# Designing a minibinder against Dps

The target was the non-specific DNA-binding protein Dps from Bacillales.

Target sequence: MAKRQTANIKGTSAKNMEKELNEQLANLHVLYIKLHNYHWYIKGQHFFSLHEKFEEMYDKVKGHIDEYAEQMLVVQVKPLATMKDYLQVATIDEATGNKSEEEMVKDLSEDLQRMSADLYEVMEQLEDKQAMSLADAIQEIARDFQKDDWMLRAYLDKE

Starting binder sequence: MSQEEAERAIREETRKALAKAEDIIEGGGVTPEELIAQALKAAKLAKEYDYETYLYLNAIYWRVKNFHAEGLADRSFFKYVRDLLEKLLQ

A model of the two together, with the target as the first chain:
């Protein structure tokens, strides 16, 4: 157990971690674009509140993307940096078709639930490897997504 | 334990978490700490046998823990947790 410090992630475990970290980075980019799509195309009774909410969310996602990728570089894991690469590895879907307010909110809620679950698992693997700064950044993303999902589901309950 | 036995056990421990969330909503004696512990127990059981269910149970554990620590865990929040647990049992 001579190598418990985790400033550098190496070996076969590092390769699997690189894949998992980049899947989440890709998902953040897909979500970012999806939130813009929903922000631009939202219509209906709750337009003003949802229009503002989607913008608040993608502004936070923008900051998360930058912090997450920079923390990956700190631990010497290369972030993917092209849209082609993001779409090849992302595990959430792009926005499709015309959606009602309710359909947009349900789609986002499912994405946030999936992403926060994946992010907590990645965070826990990093804490086992003692990469604490990256794990903290990941936890902050997961916490924000759980708060946003709680609020989005409150919207669904009032329907 | 067999895969089938594990799946039954995971569902049973998840139902216990659901029952705790319901008790909290109705003002019973169950504490948020008891729900947190039950969600973690269910997650640990699922980890080797049903990885997808593990991921969602683990996220519920973190969610209740974090909301409770931040003072955000009110009745509306526990209804939300109930709904998440019900979805896993479908």

All structures and outcomes described here were computed, and none was measured in an assay.

Mutant 1. The substitution W62R, in helix 3 of the starting binder, was predicted to be highly unfavorable to binding. Trp62 had rested against the target's Tyr120 and Met123 and formed a hydrogen bond with Glu124. With arginine, the model could not place the binder reliably. A flexible, charged side chain was probably a poor replacement for a ring on this partly hydrophobic patch.

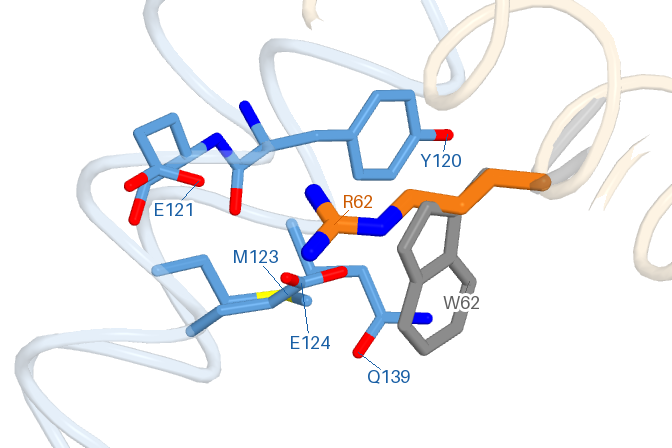
W62R overlaid on the earlier design's pose, with the old side chain gray, the new one orange, and target residues including Tyr120, Met123 and Glu124 blue. Throughout, dashed lines are the polar contacts of just the one model drawn; the text counts only contacts that most of the models share.

Mutant 2. According to the model, Y51R and W62Y together likely enhanced binding, and this mutant became the current lead. In helix 3, Arg51 replaced tyrosine's packing and hydrogen bond to the target's Glu121 with a salt bridge. Tyr62 kept tryptophan's contacts and also lay against target Glu124. The binder's Tyr54 lost hold of target Glu121, and its Lys87 of target Gln113. Charge pairing or a better-fitting ring could explain the gain, but the two were not separated.

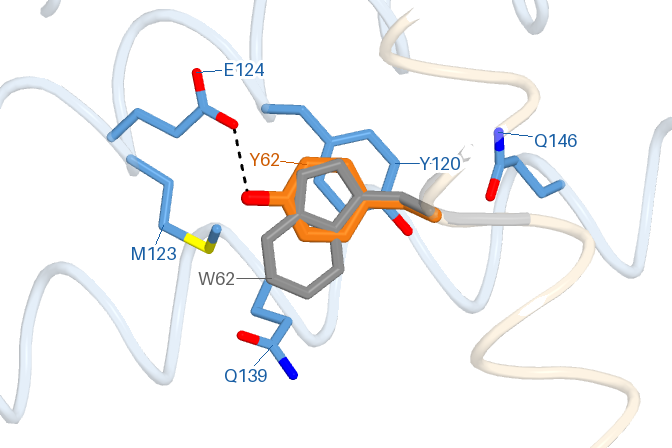
W62Y beside the target's Tyr120, Met123 and Glu124.

Mutant 3. Predicted binding under S2N was preserved, and the current lead stood. This position lay in a loop at the binder's amino terminus, where neither serine nor asparagine made lasting contact with the target.

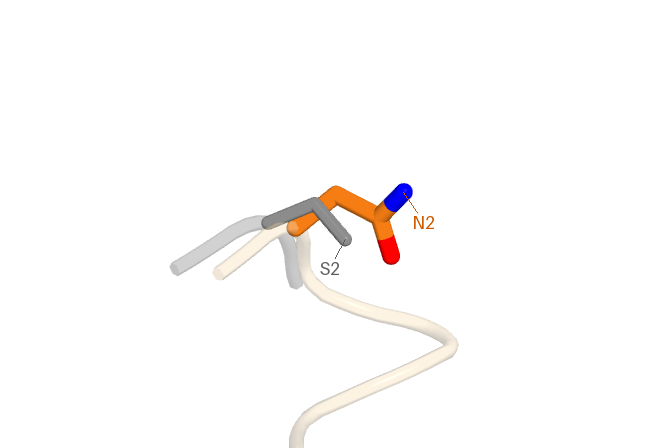
S2N, with no target residue near enough to be drawn.

Mutant 4. The L55K mutant was expected to bind about as tightly as the current lead and was not kept. Leu55, in helix 3, had leaned on the target's Glu121. Lysine kept that contact, reached target Ala117 and formed a salt bridge with Asp118. The charge suited this acidic patch, but the cost of shedding water and immobilizing a long side chain may have offset the benefit.

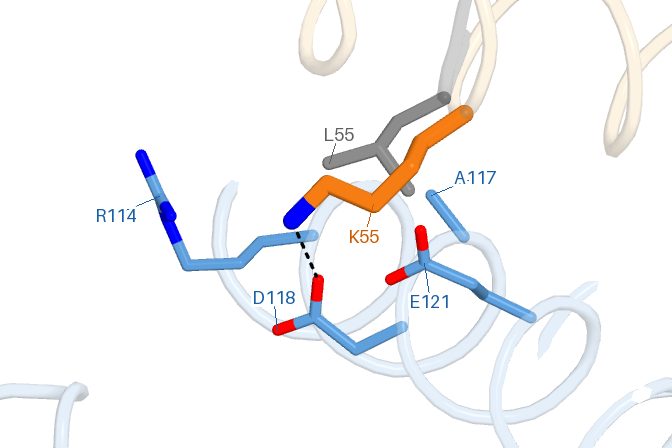
L55K among the target's Arg114, Ala117, Asp118 and Glu121.

Mutant 5. Placed in the current lead, Y62A appeared very unfavorable to predicted binding and was dropped. Alanine removed the ring that had covered the target's Tyr120 and Met123, along with the hydroxyl bonded to Glu124, and no dependable complex emerged. Together with W62R, this suggested that binder position 62 was an aromatic anchor.

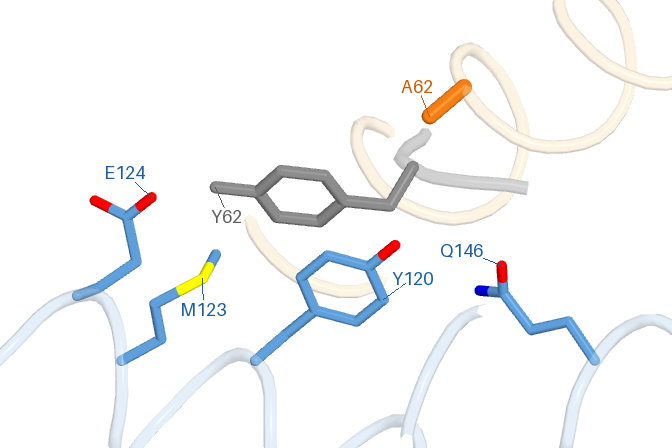
Y62A facing the target's Tyr120, Met123 and Glu124.

Mutant 6. The model indicated that Y80W likely had no effect on binding, so tyrosine stayed. At this helix 4 position, both rings lay against the target's Asp149, Trp150 and Arg153. Tyrosine's hydrogen bond to Asp149 disappeared, while the binder's Asp83 gained a salt bridge with target Arg153. The hydrogen bond thus seemed replaceable when a large ring remained.

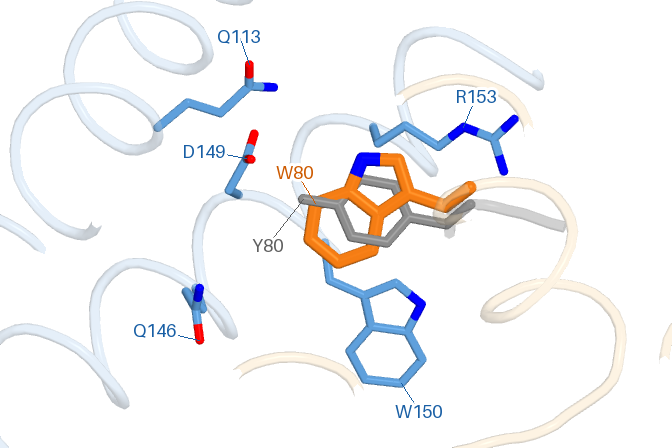
Y80W beside the target's Asp149, Trp150 and Arg153.

Mutant 7. Computed binding under R63A was greatly improved, making this mutant the current lead. Arg63, in helix 3, had pressed against the target's Gln146, which alanine only grazed. New contacts formed elsewhere: the binder's loop residue Leu72 met target Lys147, its Ser76 hydrogen-bonded to target Trp150, and its Lys87 regained target Gln113. Removing a bulky positive group near Lys147 probably let the surrounding surfaces settle together.

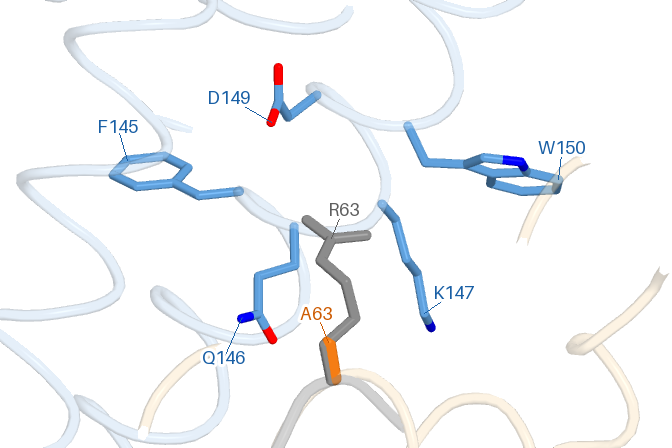
R63A near the target's Gln146, Lys147 and Trp150.

Mutant 8. With A59I and A63V, the binder was expected to bind far more weakly than the current lead, which was retained. Both positions lay in helix 3. Ile59 kept alanine's contact with the target's Ala117 and its backbone hydrogen bond to Gln146, adding Gln113, Ser116 and Tyr120, while Val63 bore more fully on target Gln146. However, the binder's Tyr56, Phe67 and Leu72 lost contact with target Arg114, Gln146 and Lys147, respectively. The branched side chains may have wedged the helices apart, although neither was tested alone.

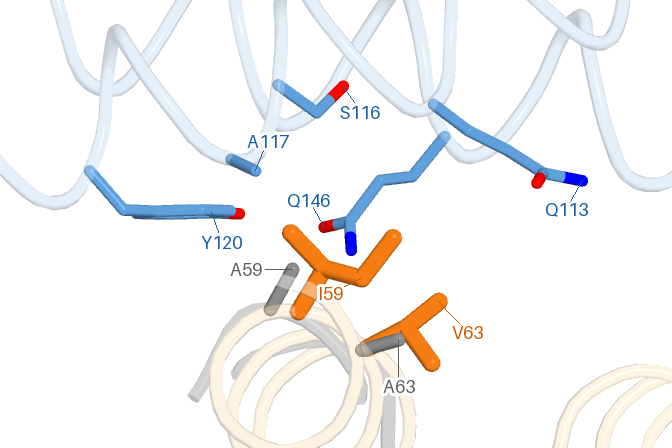
A59I and A63V against the target's Gln113, Ser116, Ala117, Tyr120 and Gln146.

Mutant 9. Y80R seemed strongly unfavorable to binding in the prediction and was discarded. Tyr80 had lain against the target's Asp149, Trp150 and Arg153, whereas the arginine mutant had no trustworthy binding mode. Arginine might have paired with Asp149, but loss of the aromatic ring and repulsion from Arg153 plausibly outweighed that opportunity.

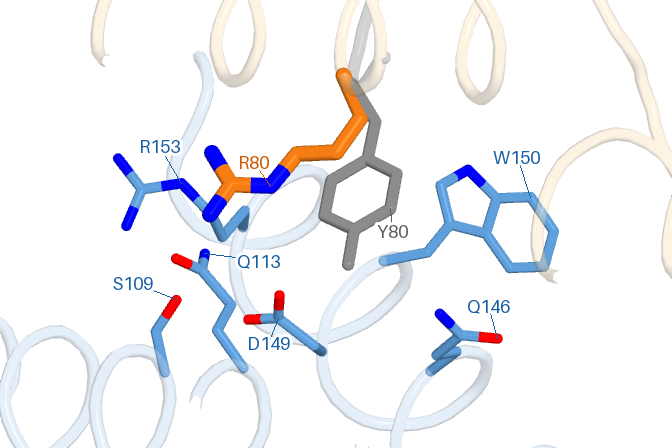
Y80R overlaid on the earlier design's pose, near the target's Asp149, Trp150 and Arg153.

Mutant 10. By the model's account, Y54D with F67L likely diminished binding, and neither was kept. In helix 3, Tyr54 had hydrogen-bonded to the target's Glu124, but aspartate made no stable contact. Leu67 retained phenylalanine's contacts with target Lys147 and Trp150 but lost Gln146. An acid near the target's glutamates, a smaller hydrophobic group, or both could have been responsible.

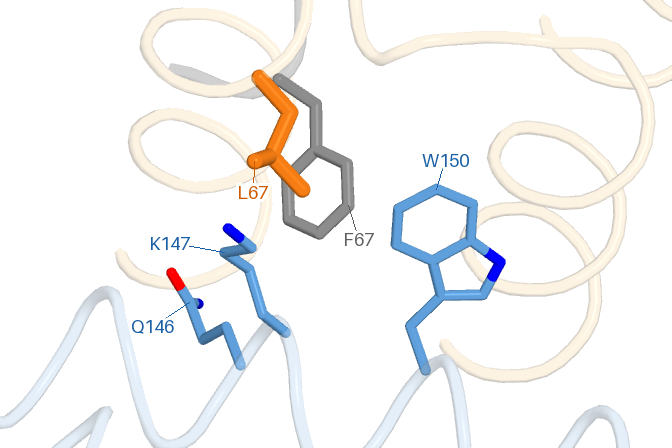
F67L beside the target's Gln146, Lys147 and Trp150.

Mutant 11. Predicted binding under L55H and Y62I was impaired, leaving the current lead in place. His55 added a hydrogen bond to leucine's contact with the target's Glu121. Ile62 touched only target Tyr120, giving up Met123 and Glu124. The binder's Asn58 also lost target Glu124, and its Asn66 lost target Tyr120 and Arg143. Removal of the aromatic anchor was the likelier cause, though it was not isolated.

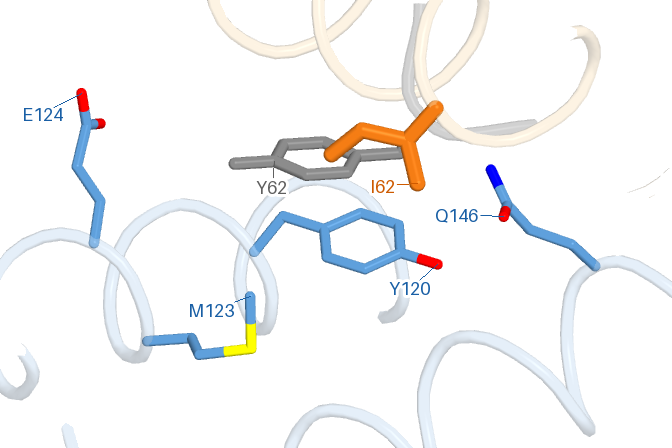
Y62I facing the target's Tyr120, Met123 and Glu124.

Mutant 12. The R51Q mutant was expected to bind just as tightly as the current lead and did not replace it. Glutamine gave up arginine's salt bridge and only brushed the target's Glu121, which instead accepted a hydrogen bond from the binder's Tyr54. The salt bridge appeared dispensable, perhaps because this neighbor compensated.

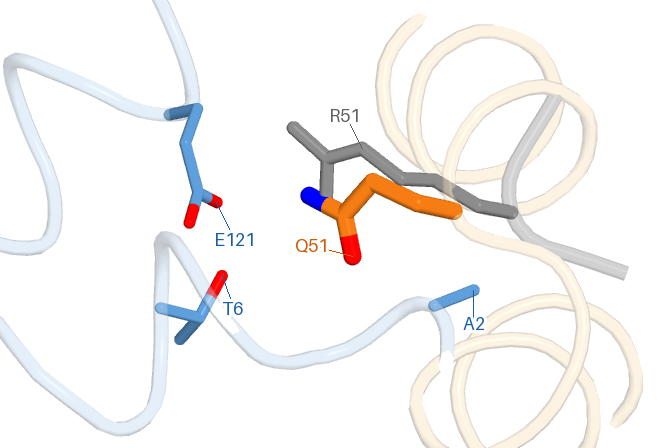
R51Q near the target's Ala2, Thr6 and Glu121.

Mutant 13. In the current lead, L55E with Y62I seemed unfavorable to modelled binding, and the pair was set aside. Unlike leucine, Glu55 formed a salt bridge with the target's Arg114, but it also brought negative charge close to Asp118 and Glu121. Ile62 again reached only target Tyr120, and the binder's Asn66 and Leu72 lost their contacts. Two setbacks sharing Y62I pointed toward that substitution, although repulsion at position 55 may have contributed here.

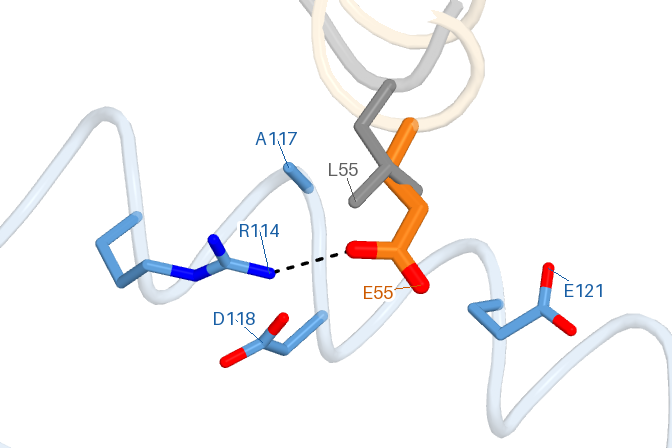
L55E among the target's Arg114, Asp118 and Glu121.

Mutant 14. The prediction for Y54R was that it likely left binding unchanged, and it was not carried forward. Arginine replaced tyrosine's hydrogen bond to the target's Glu124 with salt bridges to both Glu121 and Glu124. Meanwhile, the binder's Arg51 lost its own bridge to Glu121, so the two arginines may simply have competed for one partner.

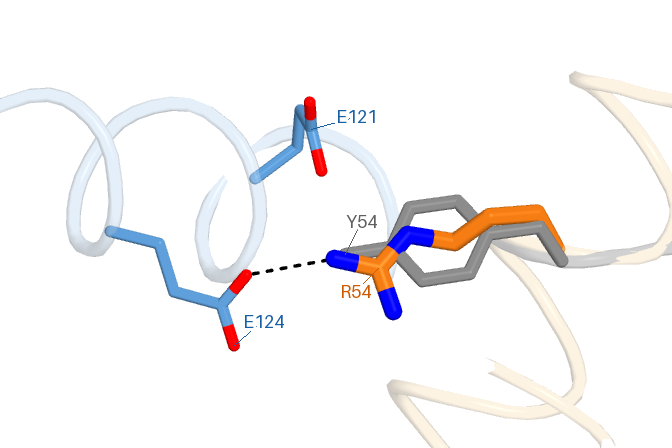
Y54R beside the target's Glu121 and Glu124.

Mutant 15. Computed binding was preserved under E70D, and the current lead kept glutamate. Glu70, at the end of helix 3, had formed a salt bridge with the target's Lys147, whereas the shorter aspartate paired with Arg143. This basic patch apparently accommodated either acid.

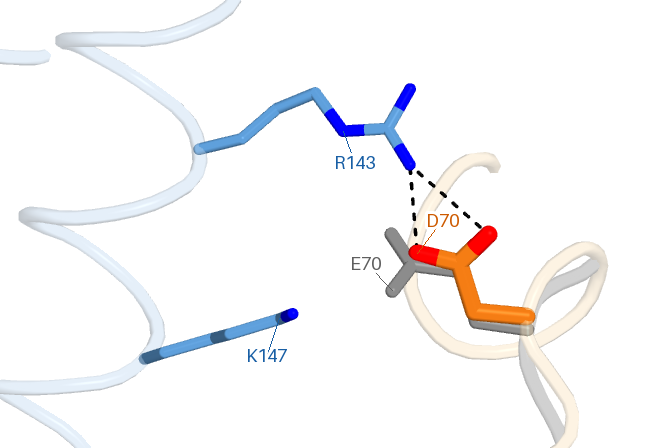
E70D near the target's Arg143 and Lys147.

Mutant 16. The R51H mutant was expected to match the current lead in binding strength and was not adopted. Histidine exchanged the salt bridge to the target's Glu121 for a hydrogen bond, and the binder's Leu55 gained contact with target Ala117. As with glutamine, a full positive charge seemed unnecessary at this position.

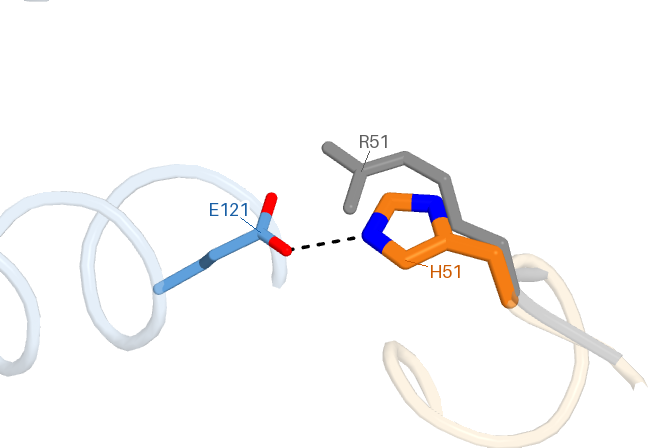
R51H beside the target's Glu121.

Mutant 17. S76M and Y80F, both in helix 4, together appeared unfavorable to predicted binding and were dropped. Met76 lost serine's hydrogen bond to the target's Trp150 and only skimmed Trp150 and Ala154. Phe80 kept tyrosine's packing but could not hydrogen-bond to target Asp149. The binder's Leu72 also parted from target Lys147. Since Y80W had tolerated the loss of the Asp149 bond, suspicion fell on methionine or on losing both bonds at once.

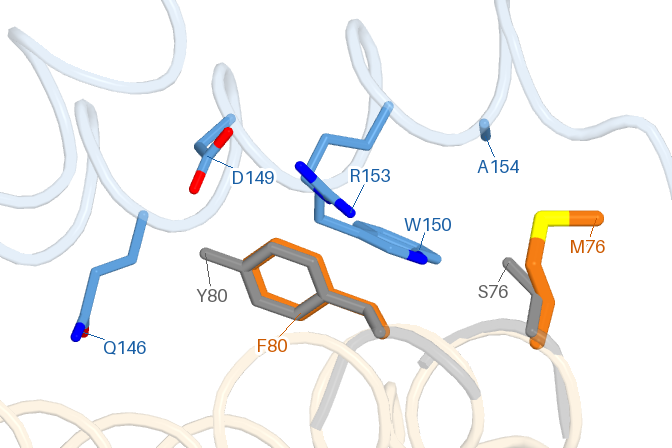
Y80F and S76M near the target's Asp149, Trp150, Arg153 and Ala154.

Mutant 18. According to the model, R51V with L84M likely had no net effect on binding, so the current lead remained. Val51 lost the salt bridge and made no persistent contact, while the binder's Tyr54 took up the target's Glu121. In helix 4, Met84 lay against target Gln113 as leucine had, although the binder's Lys87 lost its hydrogen bond there. Both positions appeared tolerant.

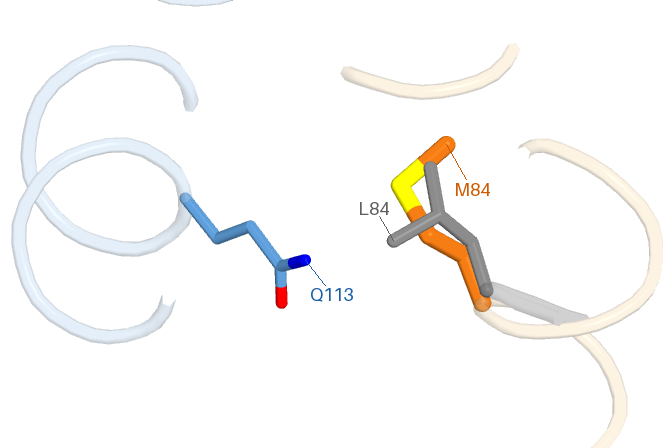
L84M beside the target's Gln113.

The best design overall was mutant 7, which carried Y51R, W62Y and R63A and was predicted to bind far better than the starting design.

Final binder sequence: MSQEEAERAIREETRKALAKAEDIIEGGGVTPEELIAQALKAAKLAKEYDRETYLYLNAIYYAVKNFHAEGLADRSFFKYVRDLLEKLLQ

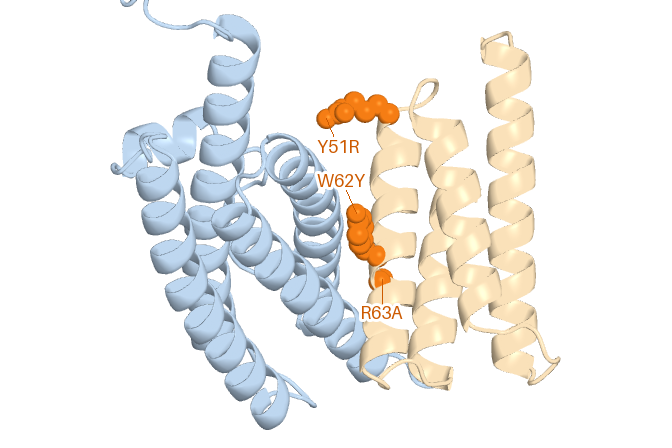
The final complex, with the target pale blue, the binder pale orange, and side chains that differ from the start shown as orange spheres.

Against this target, the predictions favored two aromatic anchors on the binder: tyrosine or tryptophan at position 62, over target Tyr120, Met123 and Glu124, and tyrosine or tryptophan at position 80, over target Asp149, Trp150 and Arg153. Between them, they favored small side chains, with alanine at position 63 and probably at 59, facing target Gln146 and Ala117. The binder's Phe67 and Ser76, both against target Trp150, seemed worth keeping, although they were changed only alongside other residues.

The predictions were more permissive elsewhere. Binder position 51 accepted charged, polar and hydrophobic residues, 54 took tyrosine or arginine, 55 leucine or lysine, 70 either acid, and 84 leucine or methionine. Extra salt bridges at 54 or 55 brought no predicted gain. The substitutions to avoid were arginine at either anchor or at 63, a nonaromatic residue at 62, added bulk at 59 and 63 together, and, less certainly, acids facing the target's Asp118, Glu121 and Glu124.